Interviewer: The target is an RNA 2'-phosphotransferase from unclassified Chloroflexota.

Target sequence: MENHETAQENTGLSPRLVKLSKFLSLLLYHRSARFPIPLDEEDYANLDQVLRILKGLPNFRWAGRGDVETVVNTQGRRRFEIDNEGIRIRALRGHETPDATED

Starting minibinder: DEEEEEEEAEEEAKEIIKEIEDALESVSSISEKIELLFQYYFYLIRKMKKSKSKKPQAAYSRLLDSLMDRIFEYFDEAIEEEEEEREEEEEN

Here is the predicted structure of the unmutated complex.
């Protein structure tokens, strides 16, 4: 009975939502120079600006607010946070992320 | 002619793929590889938008999908590289 690893790391995200989650990480956490989105003092980006970027990419033009919210809310480990007003989104950084807690 | 346009797009896509593969081998940084792939990705988008063609070429669309998949593969490697560097800095 001791081999129960948390299968919740494999959330119910569809393959295309997994790709969306990876792109959001590239956009918000690794800060690719190709997409210079302004961050405020709390490291939030404007969610409408993020959605506008997705709309300009053939691979992600299907993605709307609801899809981003699903990515943010469905993962067993939180990697993103949308603020209470639904206006801003940020990646959860290493000083708050699971790498620091797991070790 | 529509058939000729598709054949020309397939030939051009093959040449672009070869150019990308050669360029990727001349660049050693994973972050630079990702940037290079994005440069080609947006170049193709602009090329397709400037064309007044009634339908997008299938060869270019397949190339865009392939480029995004390659970006994600290098992105996974870039994350691992950055995590190793960050952990070393935090340990001193």

Designer: Every structure and outcome here is a computer prediction, with no binding measured.

Interviewer: What does I45Q/M68P do?

Designer: The modelled interaction gets far weaker, and no reliable binding pose emerges. Binder Ile45 originally rests against target Pro58, and Met68 against target Asn59 and Phe60. Glutamine adds polarity and proline probably disrupts helix 3, but their effects can't be separated.

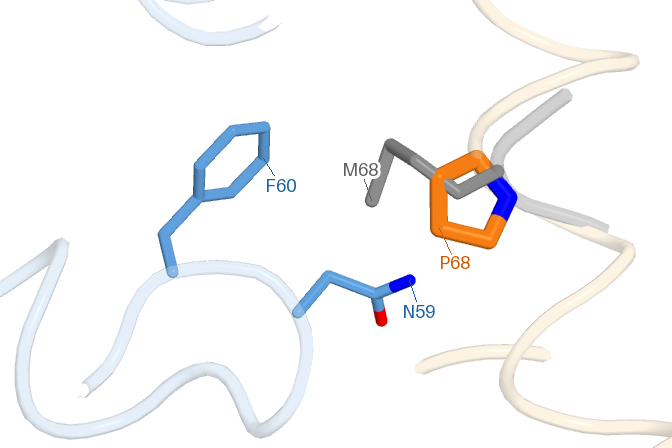
M68P overlaid on the earlier pose near Asn59 and Phe60, with the old side chain gray, the new one orange and target residues blue. These views use one predicted model apiece and draw its polar contacts as dashes; the text goes by what most predictions agree on, which may be fewer bonds.

Interviewer: And L64T/F75Y, both in helix 3?

Designer: They weaken the modelled interaction. The shorter threonine loses leucine's contact with target Pro58, while tyrosine keeps target Ser25, Leu26 and His30 but loses Lys22. Either loss could matter.

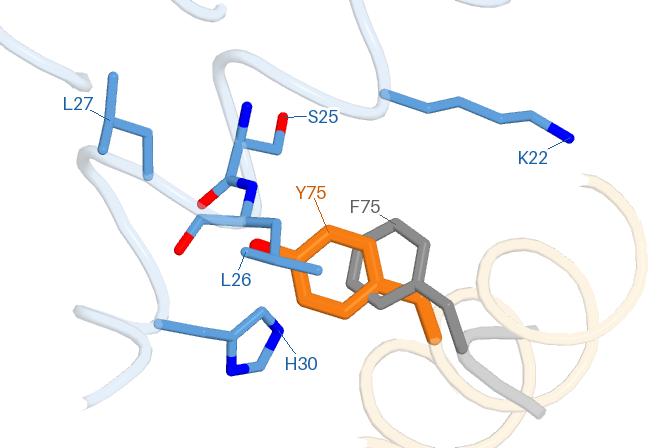
F75Y with target Lys22, Ser25, Leu26 and His30.

Interviewer: What about Y41W/L64K?

Designer: The predicted interaction is much weaker, with no dependable pose. In the running best, binder Tyr41 hydrogen-bonds to target Asn59 and, like Leu64, touches target Pro58. Tryptophan lacks that hydroxyl, and lysine brings charge to a nonpolar contact, so both are plausible causes.

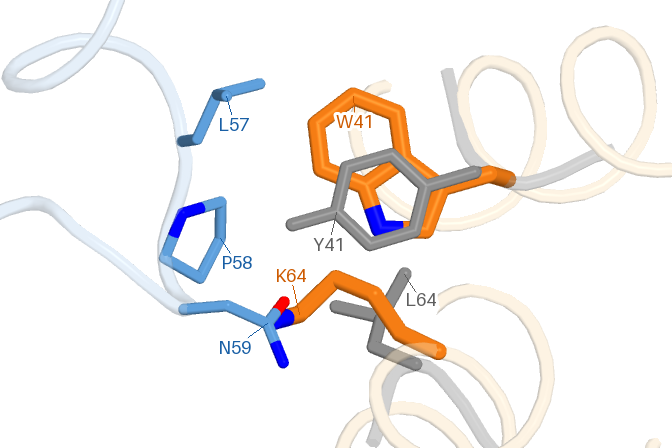
Y41W/L64K overlaid on the earlier pose near target Leu57, Pro58 and Asn59.

Interviewer: Next is E35W/F38Q, in helix 2.

Designer: The modelled interaction stays about level, so neither is kept. Tryptophan replaces a salt bridge to target Arg34 with packing. Glutamine retains target Arg34 and Phe35 but loses Phe23 and Leu26. Binder Met68 and Ile71 pick up those residues, perhaps compensating.

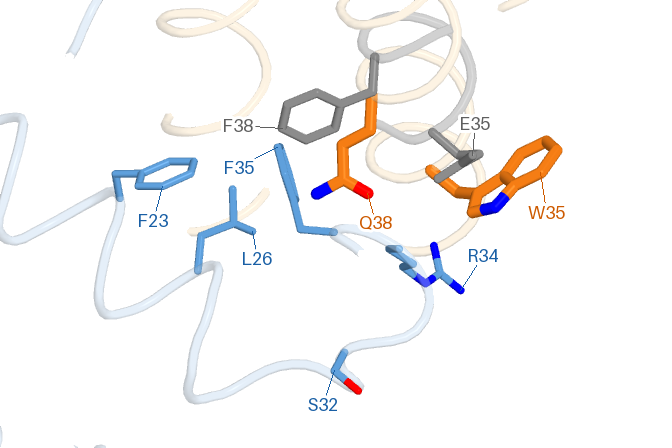
E35W/F38Q with target Phe23, Leu26, Arg34 and Phe35.

Interviewer: How does I71N/E82Y fare?

Designer: Modelled binding weakens sharply, leaving no trustworthy pose. Binder Ile71 only grazes target Leu26 beforehand, and Glu82 hydrogen-bonds to target His30. Those modest contacts don't readily explain so large a loss.

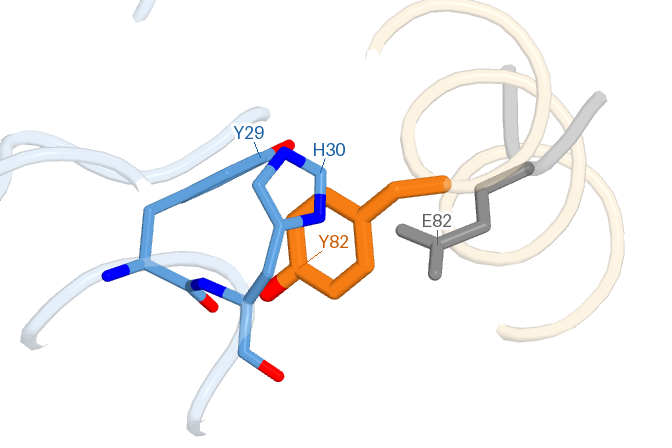
E82Y overlaid on the earlier pose near target Tyr29 and His30.

Interviewer: And F42Y/L64W/R86F?

Designer: The modelled interaction weakens. Binder Phe42 lies against target Arg34, Phe35 and Leu57, whereas tyrosine finds no stable contact. Tryptophan keeps target Pro58 and adds a hydrogen bond to Asn59, and binder position 86 stays uninvolved. The loss at 42 may outweigh that gain.

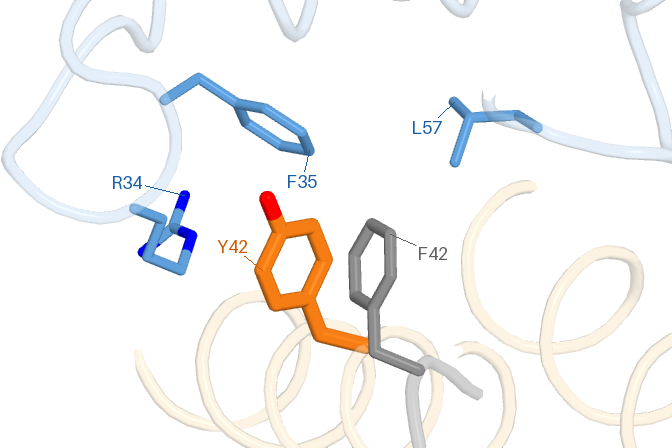
F42Y with target Arg34, Phe35 and Leu57.

Interviewer: What happens with F42L alone?

Designer: The modelled interaction gets stronger, making this the running best. Leucine touches only target Phe35, but binder Glu35 and Phe38 now reach target Ser32, and Gln39 hydrogen-bonds to target Arg34. A smaller hydrophobic side chain may let helix 2 settle against that loop.

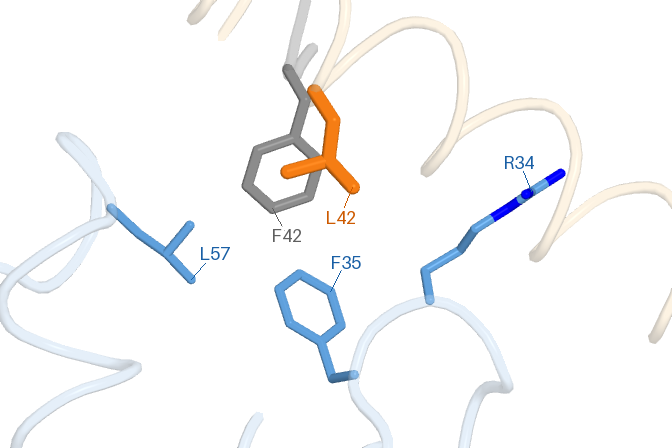
F42L with target Arg34, Phe35 and Leu57.

Interviewer: Then D69N/F72L/I79T?

Designer: The predicted interaction is weaker. Asparagine reduces a salt bridge with target Lys19 to a hydrogen bond. Leucine keeps target Lys19, Lys22 and Phe23 but misses Leu26 and Phe60, which the ring reaches. Threonine gives up target Tyr29 and just brushes Arg93. Any of these could contribute.

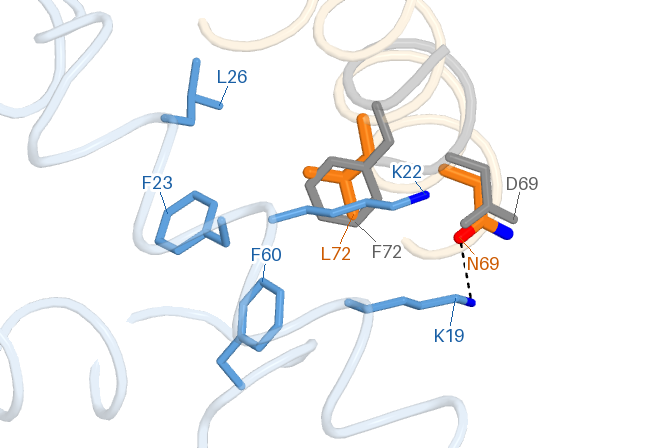
D69N/F72L with target Lys19, Lys22, Phe23, Leu26 and Phe60.

Interviewer: What comes of Q39D/F75H?

Designer: Together they strengthen the modelled interaction, and both join the running best. Aspartate turns glutamine's hydrogen bond with target Arg34 into a salt bridge. Histidine preserves the ring's packing against target Ser25 and Leu26 and adds a hydrogen bond to Ser25. Both suit their polar partners, though neither appears alone.

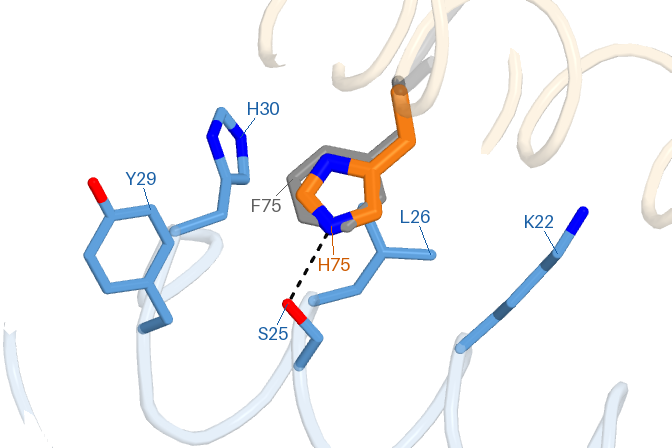
F75H with target Lys22, Ser25, Leu26, Tyr29 and His30.

Interviewer: And S29T, in a binder loop?

Designer: The modelled interaction is essentially unchanged. Neither side chain makes lasting contact with the target, and serine stays.

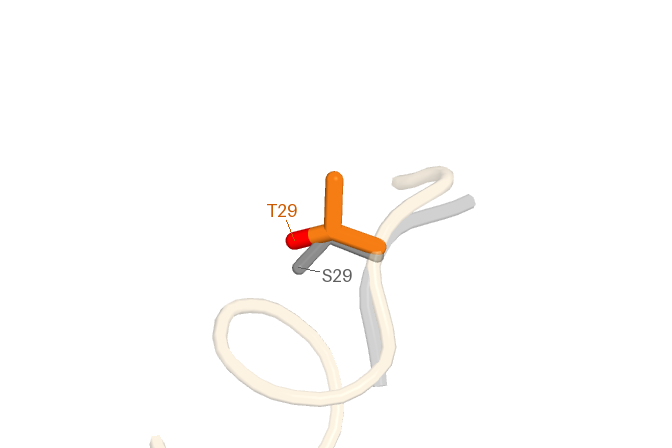
S29T, with no target residue close enough to draw.

Interviewer: How about Y41F/M68S/E82F?

Designer: Predicted binding becomes far weaker. Without its hydroxyl, binder position 41 loses the hydrogen bond to target Asn59 and touches Leu57 instead. Serine abandons methionine's packing with target Phe23 and Phe60, and phenylalanine cannot keep Glu82's hydrogen bond, by now to target Tyr29. The damage may be cumulative.

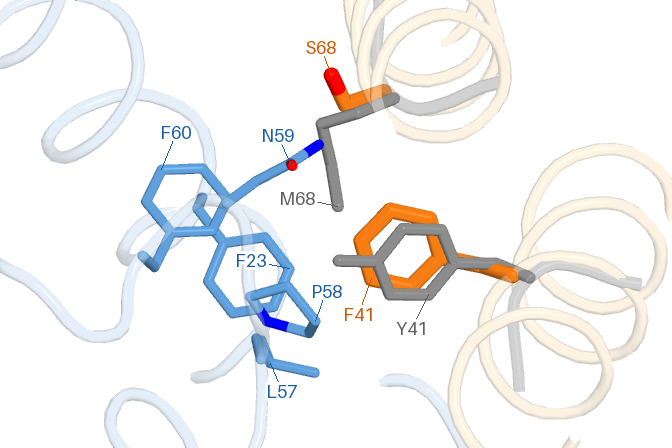
Y41F/M68S with target Phe23, Leu57, Asn59 and Phe60.

Interviewer: What does R70M/F72L give?

Designer: A weaker modelled interaction. Binder position 70 has no consistent target contact either way, while Leu72 again misses target Leu26 and Phe60. That points to the lost ring, even though binder His75 gains a hydrogen bond to the backbone of target Leu26.

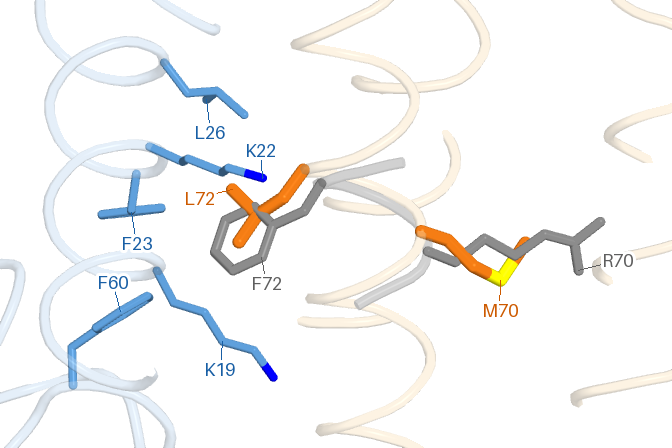
R70M/F72L with target Lys19, Lys22, Phe23, Leu26 and Phe60.

Interviewer: And F38D/F72Q?

Designer: The modelled interaction weakens greatly, and the binder shifts position. Aspartate loses the ring's broad contact, including target Phe23 and Phe35, and merely skims Leu26 and His30. Glutamine leaves the hydrophobic patch and hydrogen-bonds to target Ser21 and Ser25. Those bonds apparently can't make up for losing both rings.

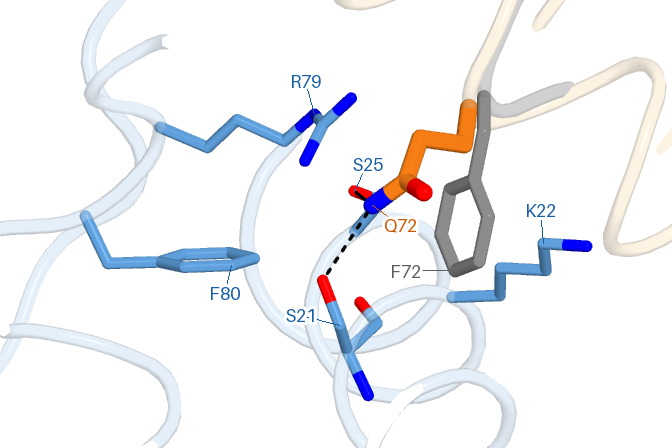
F72Q near target Ser21, Lys22, Ser25 and Arg79, with the old binder overlaid on the new pose.

Interviewer: Next, L42Y/I45L/D65H?

Designer: Much weaker binding is predicted. Tyrosine keeps target Arg34 and Phe35 and adds Leu57, but Leu45 loses Leu57, retaining Pro58. Histidine touches target Asn59 without aspartate's hydrogen bond. Binder Glu35 also loses its bonds to target His30 and Arg34, so bulk at 42 may unsettle its neighbours.

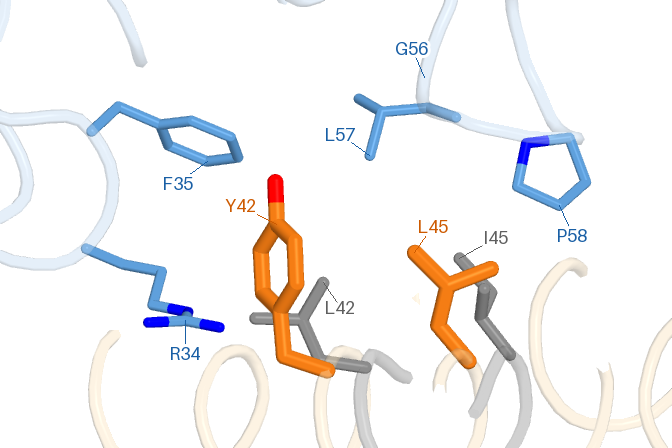
L42Y/I45L with target Arg34, Phe35, Leu57 and Pro58.

Interviewer: What about S31A/D39E/F72L?

Designer: The modelled interaction gets weaker. Alanine drops a faint contact with target His30, and glutamate preserves the salt bridge to target Arg34, although binder Glu35 loses its own. Leu72 once more misses target Leu26 and Phe60, making it a recurring suspect, though never isolated.

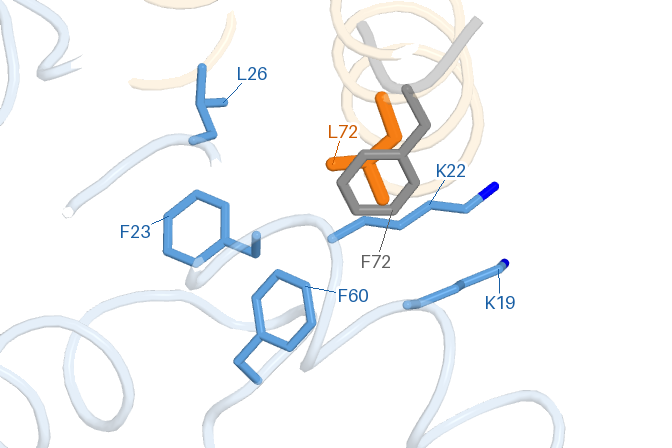
F72L with target Lys19, Lys22, Phe23, Leu26 and Phe60.

Interviewer: And M48Y/L64I/I79L?

Designer: The modelled interaction grows stronger, and all are carried forward. Where methionine has no regular partner, Tyr48 lies against target Pro58 and hydrogen-bonds to Arg61. Binder position 64 moves from target Pro58 to Asn59, and Leu79 reaches target Tyr29 and Arg93, which isoleucine no longer holds. The wider footprint probably outweighs binder Asp65's lost hydrogen bond to Asn59, but the credit can't be divided.

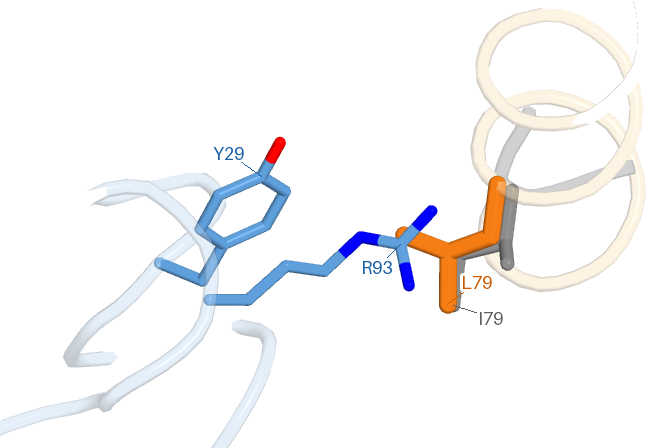
I79L with target Tyr29 and Arg93.

Interviewer: What does K14A do, in helix 1?

Designer: Predicted binding is about the same, so lysine stays. Neither side chain engages the target, and contact changes around target Leu57 and Arg93 have little net effect.

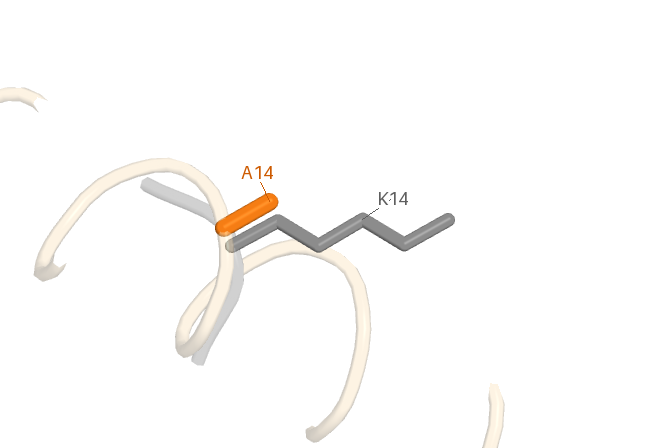
K14A, with no target residue near enough to draw.

Interviewer: Which design is best overall?

Designer: The one carrying Q39D/F42L/M48Y/L64I/F75H/I79L. Its modelled interaction is far stronger than the starting design's, and its interface is confidently predicted.

Final sequence: DEEEEEEEAEEEAKEIIKEIEDALESVSSISEKIELLFDYYLYLIRKYKKSKSKKPQAAYSRLIDSLMDRIFEYHDEALEEEEEEREEEEEN

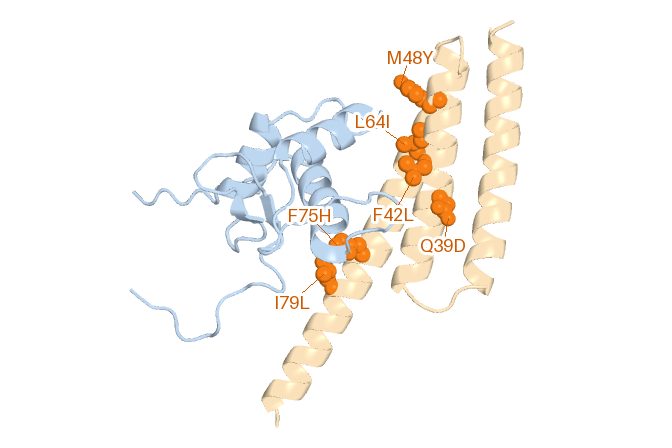
The final complex, with the target pale blue, the binder pale orange and side chains that differ from the start as orange spheres.

Interviewer: So what does this target want from a binder?

Designer: The predictions favor a hydrophobic centre, with binder Phe38, Met68 and Phe72 covering the patch formed by target Phe23, Leu26, Phe35 and Phe60. Position 38 tolerates glutamine in one pairing, while every round replacing Phe72 loses ground. The cleanest evidence is for leucine over phenylalanine at 42.

Around that centre, they favor acidic side chains facing the target's basic ones: Glu35 and Asp39 at Arg34, Asp69 at Lys19, Asp76 at Lys22, and Glu82 and Glu83 at Arg93. Rings that can hydrogen-bond suit the edges, with binder Tyr41 at Asn59, Tyr48 at Arg61 and His75 at Ser25. Aliphatic binder residues at 45, 64 and 79 complete the packing.

The predictions argue against proline or serine at 68, tyrosine at 42, replacing Tyr41, and making both central phenylalanines polar, though these warnings all come from combined substitutions.